The target is a DUF2185 domain-containing protein from an Oscillospiraceae bacterium.

Target sequence: MAEKKFLIPAEKLRPLAEGHGLCMAPDTIVVMGLPVRSMYRVMPTRRQDSGWRFFAGTETKSYLENPLYNGIYDVNVVANCCPEIIPFLDSPPYSAYEVSPDGHWVDVSLSTDWTVVF

Starting nanobody, numbered sequentially rather than by an antibody scheme: QVQLQESGGGLVQAGGSLRLSCAASGTISEHDLTGWYRQAPGKQREWVAGILYKGETAYADFVKGRFTISRDNAKNTVFLQMNSLKPEDTAVYYCNRRDTSKRGGDDPWGKGTQVTVSS

Computed backbone of the complex, before any changes:
């Protein structure tokens, strides 16, 4: 099994966003280094889960369903890859954000179909 | 349409306790998400705690175990038990409800209830 080459190896991580717990993120972000362009927070029902899920916006459904291309990481790992997420991390469960075509973050919490998210 | 009424605020000394209530009229969805929020003068409204209809809860980091959100579905009421209050907890507290199965499913903000913690 090929070892992943993370964008930011563990020894180079800075403490940008500690204490939030674990999240899910695809290799498009943590390996390939694409910026986060979509994120949402589900209700954290497990002790260490922050409820955060991050996406580059380029992923297909099949890519996101493949555990080989996705992982569970401390939120700080994703914050190191994309510091733009940091101001949103204290948002409540059922918050969702995405980057508009003009490059601004937009709160899409009320327009998101929460019945189909994880 | 659901209507919400916050109550239970007041003036309390640091270290004291208050219990806020969020009473709802009308039918409550099994997909209900109720949250407590607060807003101090000159600051933005911030989330405090949330509870799902089925009882799962989440808290903002600053709560640090001092507050407990709970619900009584028979009375259509959500509570926020606030212990070990600090002056920085001084704010107007709002409850807000949302049907997570619907887009645009949140209720309008109410008037809130004032909590003042003296040193």
């Amino acid at each position: 099994m090929a070892e992943k080459k993370f964008l930011i190896p563990a020894e180079k991580l800075r403490p940008l966003a500690e204490g939030h717990g674990l999240c899910m993120a695809p290799d498009t972000i943590v390996v390939m280094g694409l910026p986060v362009r979509s994120m949402y927070r589900v209700m954290p029902t497990r002790r260490q889960d922050s409820g955060w899920r991050f996406f580059a916006g380029t992923e297909t459904k099949s890519y996101l369903e493949n555990p080989l291309y996705n992982g569970i990481y401390d939120v700080n790992v994703v914050a190191n890859c994309c510091p733009e997420i940091i101001p949103f991390l204290d948002s409540p469960p059922y918050s969702a954000y995405e980057v508009s075509p003009d490059g601004h973050w937009v709160d899409v919490s009320l327009s998101t179909d929460w019945t189909v998210v994880f | 349409q659901v209507q919400l009424q916050e109550s239970g605020g007041g003036l309390v000394q640091a270290g004291g306790s208050l219990r806020l209530s969020c009473a709802a009229s009308g039918t409550i969805s099994e997909h209900d998400l109720t949250g407590w929020y607060r807003q101090a003068p000159g600051k933005q409204r911030e989330w405090v705690a949330g509870i799902l209809y089925k009882g799962e809860t989440a808290y903002a980091d600053f709560v640090k175990g001092r507050f407990t959100i709970s619900r009584d579905n028979a009375k259509n009421t959500v509570f926020l038990q606030m212990n070990s209050l600090k002056p920085e907890d001084t704010a107007v507290y709002y409850c807000n409800r949302r049907d997570t199965s619907k887009r645009g499913g949140d209720d309008p903000w109410g008037k809130g209830t004032q909590v003042t913690v003296s040193s």

All structures and binding outcomes here are computed predictions, with no experimental measurements behind them.

The first candidate carries Gly104Arg in the binder's CDR3, where the glycine forms a backbone-to-backbone hydrogen bond with target Leu110. Versus the starting design, the initial incumbent, it is predicted to bind far worse. No reliable binding pose emerges. A long, charged side chain may be hard to accommodate where the two main chains meet.

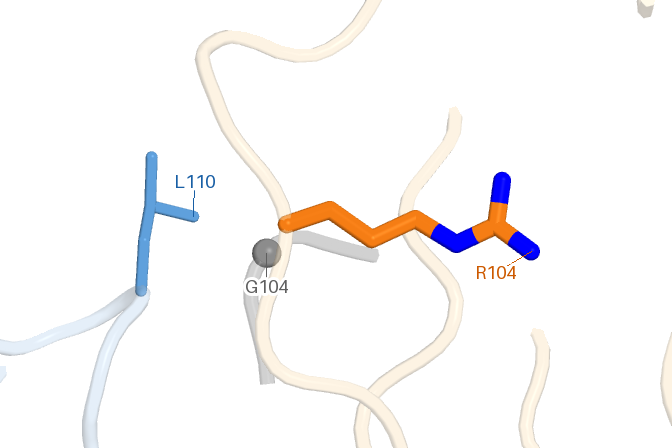
Gly104Arg beside target Leu110, with the old side chain in gray, the new one in orange and target residues in blue. Here and below, any dashes link polar atoms that lie close in one sampled model; the text follows the consensus of the predictions, so the two can differ.

The next candidate pairs Ser101Thr with Gly104Asn in CDR3. Ser101 grazes target Thr115, and Gly104 bonds to target Leu110. Introduced together, the mutations are a large setback for predicted binding. The complex cannot be modelled with confidence. Added bulk at position 104 is again a possible cause, but the two effects cannot be separated.

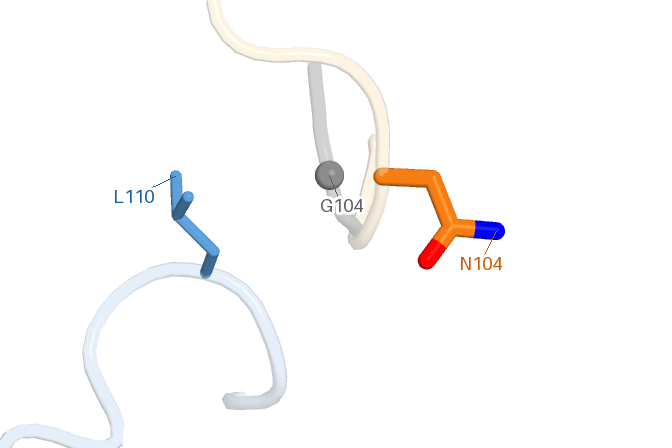
Gly104Asn near target Leu110.

Thr100Ile and Gly104Pro replace a CDR3 threonine that rests against target Tyr94 and the glycine bonded to target Leu110. The modelled interaction loses much of its strength against the incumbent, and the binder's placement becomes uncertain. Proline restricts the backbone and has no amide hydrogen to donate, which could disrupt the pairing with the target, although this candidate does not isolate it.

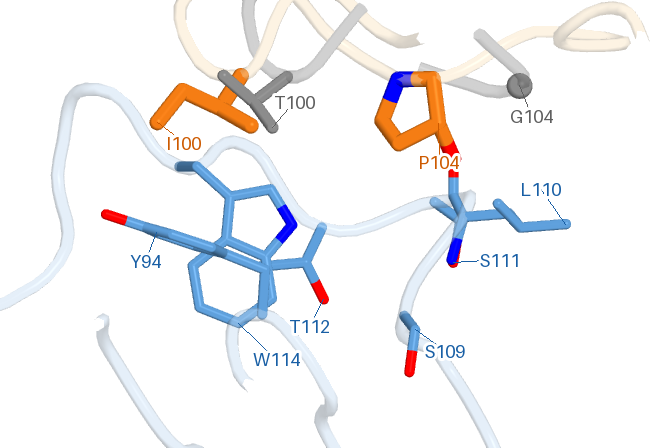
Gly104Pro and Thr100Ile with target Tyr94, Leu110 and neighboring residues.

Gly104Ser alone puts a small polar side chain at the site of the hydrogen bond to target Leu110. This variant's predicted engagement with the target fades, though less steeply than with arginine. Its pose also remains unresolved. The milder loss suggests that size matters at this position.

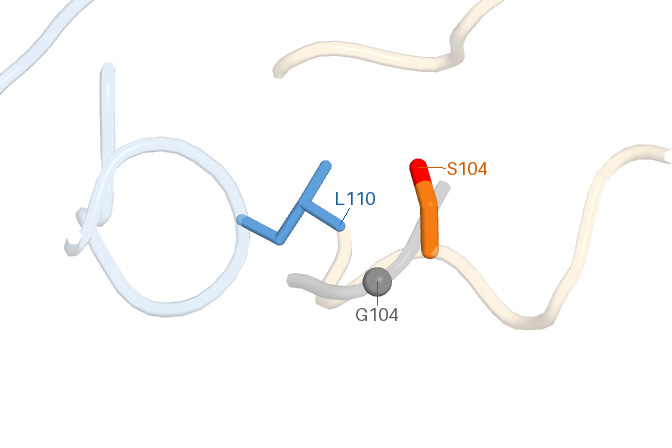
Gly104Ser next to target Leu110.

Ile28Val alters a CDR1 residue with no steady target contact, while Arg103Ser removes a CDR3 side chain that lies against target Ser111. According to the prediction, this candidate binds far worse than the incumbent. It yields no dependable model of the complex. Losing the arginine's reach is a plausible cause, but an indirect effect of Val28 cannot be excluded.

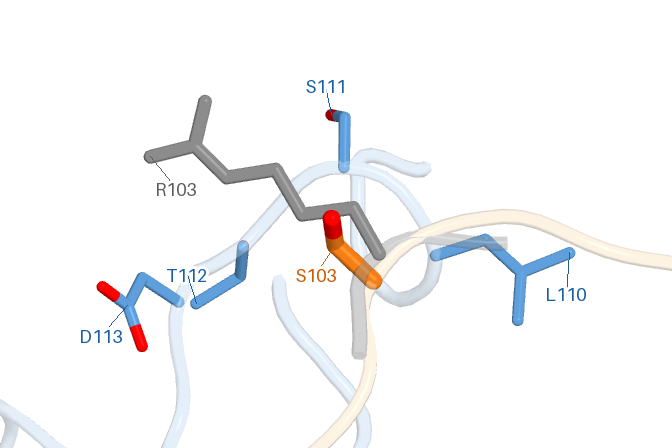
Arg103Ser with target Leu110, Ser111, Thr112 and Asp113.

Thr100Ile is next tested by itself, at the position that touches target Tyr94. In its presence, predicted binding appears enhanced, and the candidate becomes the incumbent. Ile100 keeps the contact with Tyr94 and also reaches target Phe118. Binder His31 now meets Phe118 too, and binder Arg98 gains a hydrogen bond to the backbone of target Ser109. Isoleucine retains threonine's branching without its hydroxyl, which probably suits these aromatic neighbors. The result also points to proline as the liability in the earlier pair.

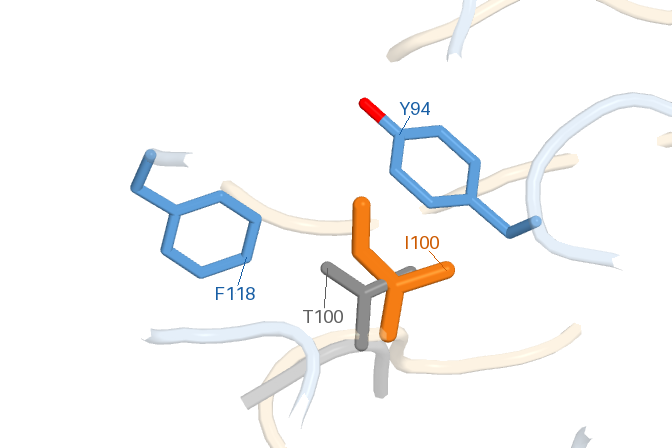
Thr100Ile with target Tyr94 and Phe118.

On this new background, Arg103Thr and Gly104Gln change the arginine, which now touches target Ser111 and Asp113, and the glycine bonded to target Leu110. Versus the incumbent, the pair is predicted to bind worse. Thr103 keeps the arginine's partners, but Gln104 only brushes Leu110. Binder His31 and Ile100 lose target Phe118, and binder Arg98 loses its bond to target Ser109. The loop may have shifted, and either mutation could be responsible.

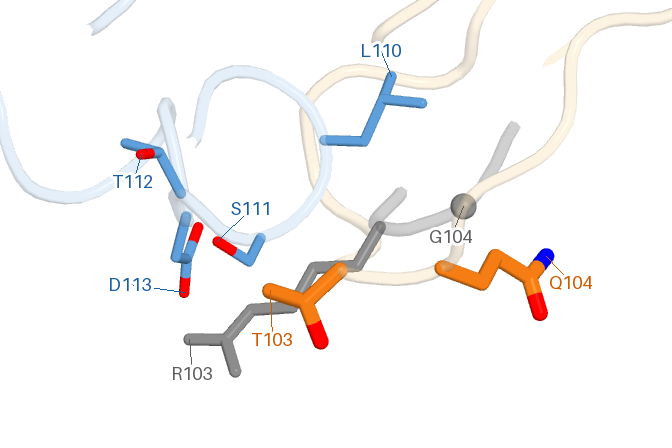
Arg103Thr and Gly104Gln along target Leu110 to Asp113.

Ser101Leu enlarges a binder residue in faint contact with target Thr115 and Phe118. Introduced into the incumbent, it is a major setback for computed binding. Leu101 merely skims Thr115. Binder Asp61 picks up target His20, but the Phe118 contacts of binder His31 and Ile100 disappear, as does the bond from binder Arg98 to target Ser109. The larger side chain seems to unsettle its neighbors while adding little itself.

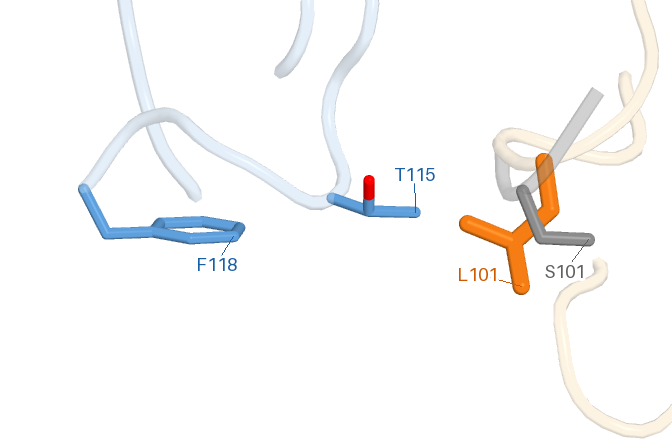
Ser101Leu near target Thr115 and Phe118.

Gly50Met adds a side chain at a CDR2 position with no steady contact, and Arg103Asn shortens the residue lying against target Ser111 and Asp113. The predicted interaction loses strength against the incumbent. Met50 settles on target Pro92 and Pro93, binder Trp47 bonds to the backbone of target Asp90, and binder Ile100 reaches target Trp114. However, Asn103 retains only Ser111, and binder His31 and Ile100 leave target Phe118. These losses may outweigh the gains, though neither mutation is assessed alone.

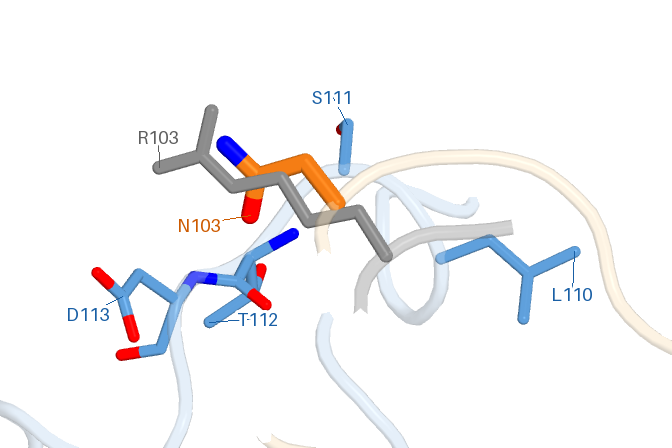
Arg103Asn alongside target Leu110 to Asp113.

Ser101Tyr places an aromatic ring where the serine lightly touches target Thr115 and Phe118. The variant's engagement with the target is expected to weaken. Tyr101 lies against target Trp114 and Thr115, yet the same contacts vanish as with leucine: binder His31 and Ile100 with Phe118, and binder Arg98 with target Ser109. Bulk here probably disturbs that network, and the ring's own packing may explain why tyrosine costs less than leucine.

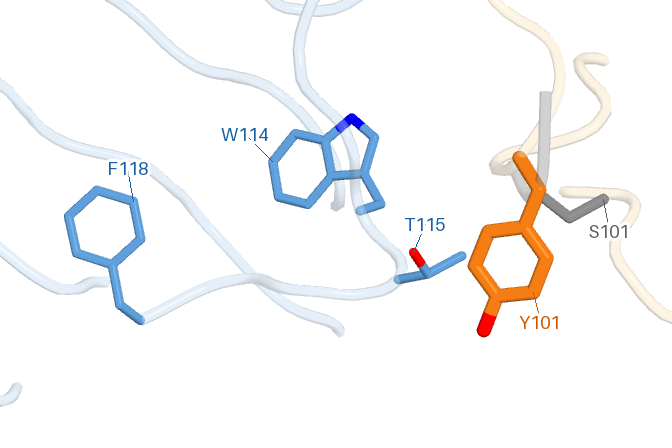
Ser101Tyr with target Trp114, Thr115 and Phe118.

Ile100Val trims the residue touching target Tyr94 and Phe118, and Gly104Ser replaces the glycine bonded to target Leu110. According to the prediction, this candidate binds better than the incumbent, and both mutations are carried forward. Val100 keeps both aromatic partners, whereas Ser104 has only a glancing contact with Leu110. Binder Arg103 forms a salt bridge with target Asp113, and framework Ala60 meets target Asp90, while binder Leu33 loosens from Tyr94. The salt bridge may compensate for the lost backbone bond. Because Gly104Ser alone was unfavorable in the starting design, its effect may depend on position 100, but neither mutation can be credited individually.

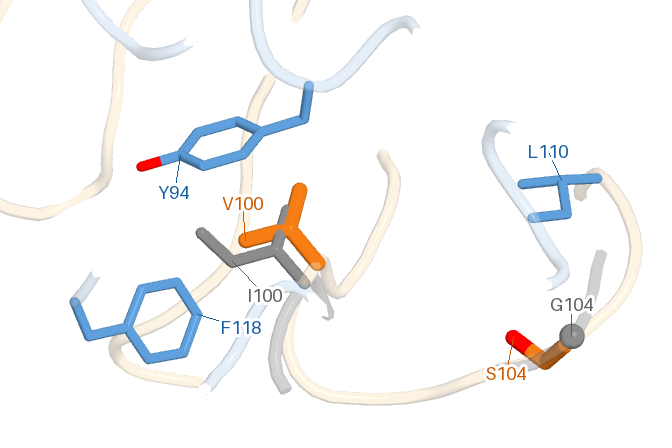
Ile100Val and Gly104Ser with target Tyr94, Leu110 and Phe118.

The following candidate combines Leu33Ser with Val100Trp. Leu33, in CDR1, sits loosely by target Met43, Pro93 and Tyr94, and Val100 contacts target Tyr94 and Phe118. With both mutations present, predicted binding appears greatly diminished, and no trustworthy pose is found. Tryptophan may be too large for the valine's site, serine may remove useful hydrophobic bulk, or both may contribute.

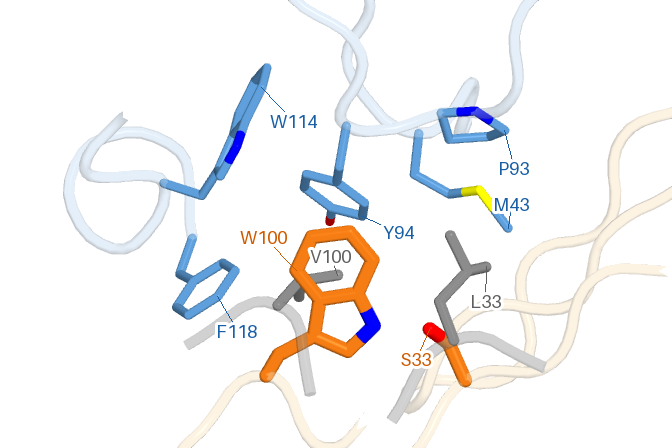
Val100Trp and Leu33Ser, overlaid on the incumbent's pose, with target Met43, Pro93, Tyr94, Trp114 and Phe118.

Leu33Ala isolates the position that skirts target Met43, Pro93 and Tyr94. Versus the incumbent, it is predicted to bind far worse, with no well-defined placement on the target. The leucine's slight contacts do not explain so large a loss. It may fill space beside this hydrophobic patch or support the binder's own loops, roles that neither alanine nor serine could fulfil.

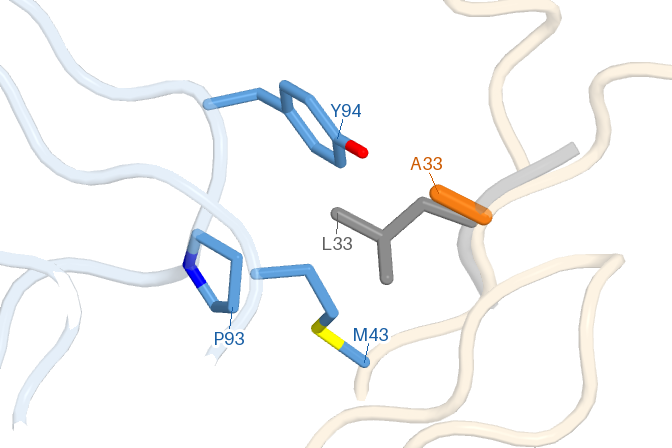
Leu33Ala, overlaid on the incumbent's pose, near target Met43, Pro93 and Tyr94.

Ala58Pro changes a CDR2 residue nestled against target Met43, Pro44 and Pro93. Introduced into this binder, it is a severe setback for modelled binding. The prediction settles on no clear complex. Proline's ring may crowd this close contact or distort the binder's backbone.

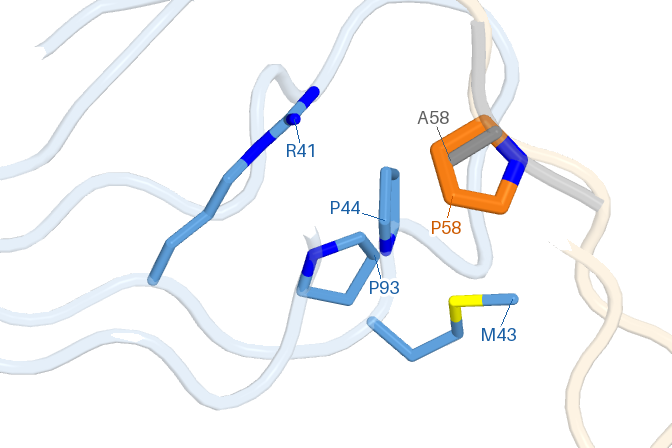
Ala58Pro, overlaid on the incumbent's pose, with target Arg41, Met43, Pro44 and Pro93.

Ser104Phe puts a large hydrophobic side chain where the serine just reaches target Leu110. The computed interaction loses considerable strength against the incumbent, and the binding geometry is left in doubt. As with arginine earlier, the likely difficulty is a large residue at a position that has accommodated only small ones well.

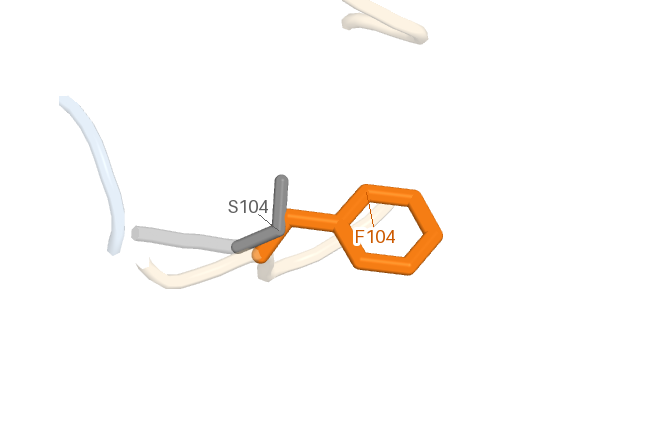
Ser104Phe, with no target residue near enough to be drawn.

Arg98Asn and Ser104Lys both fall in CDR3. Arg98 hydrogen-bonds to the backbones of target Tyr94 and Ser109 and lies against target Tyr94 and Leu110, while Ser104 grazes Leu110. This variant's predicted engagement with the target fades sharply, leaving no credible pose. Asparagine is probably too short to span the arginine's partners, but lysine also adds bulk at position 104, so the cause remains ambiguous.

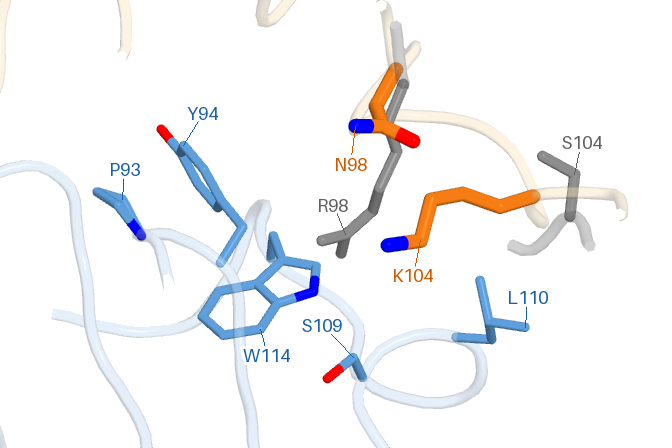
Arg98Asn and Ser104Lys with target Pro93, Tyr94, Ser109, Leu110 and Trp114.

Arg103Tyr replaces the arginine that contacts target Ser111 and forms the salt bridge with target Asp113. According to the prediction, it binds far worse than the incumbent. Tyr103 rests on target Thr112 and Asp113, but the salt bridge is gone, along with the bond from binder Arg98 to target Ser109. A neutral ring apparently cannot substitute for a flexible, positive side chain beside the aspartate, in keeping with the other candidates that lack this arginine.

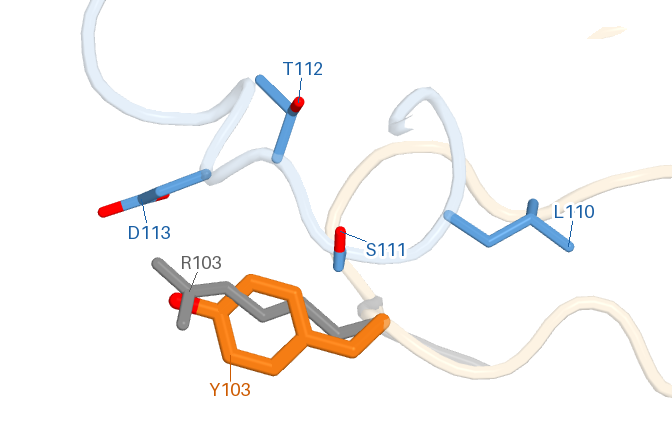
Arg103Tyr facing target Leu110 to Asp113.

Ala58Met lengthens the side chain that fits against target Met43, Pro44 and Pro93. In its presence, predicted binding appears strongly diminished. Met58 keeps those partners and adds target Arg41, and binder Leu33 closes on Pro93, but binder Ala60 loses target Asp90. The extra contacts do not account for the decline. Taken with the proline result, it suggests a site with little room for more than a methyl group.

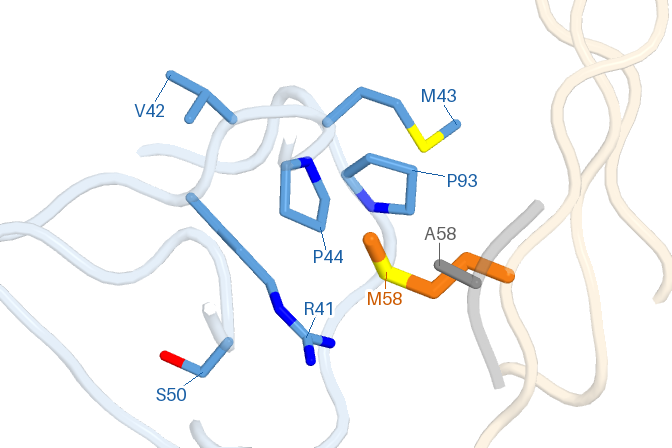
Ala58Met among target Arg41, Met43, Pro44 and Pro93.

The best design overall is the Ile100Val and Gly104Ser candidate, which differs from the starting nanobody by Thr100Val and Gly104Ser. It is predicted to bind far better than the start, with a moderately confident modelled interface.

Final sequence: QVQLQESGGGLVQAGGSLRLSCAASGTISEHDLTGWYRQAPGKQREWVAGILYKGETAYADFVKGRFTISRDNAKNTVFLQMNSLKPEDTAVYYCNRRDVSKRSGDDPWGKGTQVTVSS

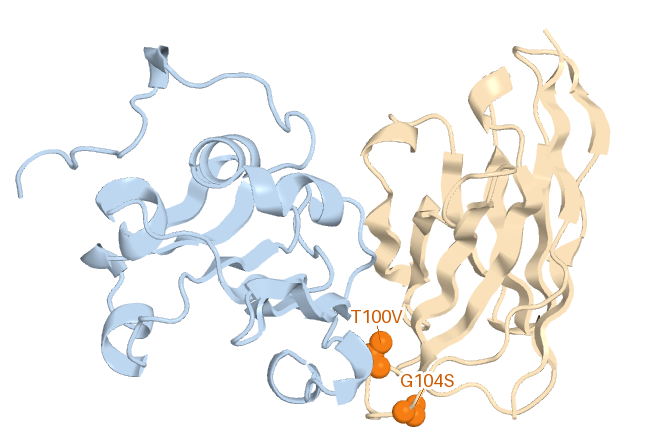
The final complex, with the target in pale blue, the binder in pale orange and the side chains that differ from the start as orange spheres.

For this target, the predictions favor a compact, branched hydrophobic residue at binder position 100, valine or isoleucine, against target Tyr94 and Phe118. Binder His31 and a small Ser101 complete the contact with Phe118. They also favor keeping arginine at position 103, to pair with target Asp113, and probably at position 98, where it bonds to the backbones of target Tyr94 and Ser109. Position 104 does best with glycine, or with serine alongside Val100.

On the other side of the interface, the models favor a small Ala58 against target Met43, Pro44 and Pro93, with hydrophobic Leu33 retained nearby. Binder Trp47 covers target Asp90 to Pro93, Leu52 and Glu56 meet target Met43, and Ala60 and Asp61 reach target Asp90, although none of these positions is varied. The changes to avoid are added bulk at positions 58, 101 and 104, proline at 58 or 104, a shortened side chain at 33, and loss of the positive charge at 103. New contacts do not improve predicted binding in any candidate that also gives up those with target Phe118.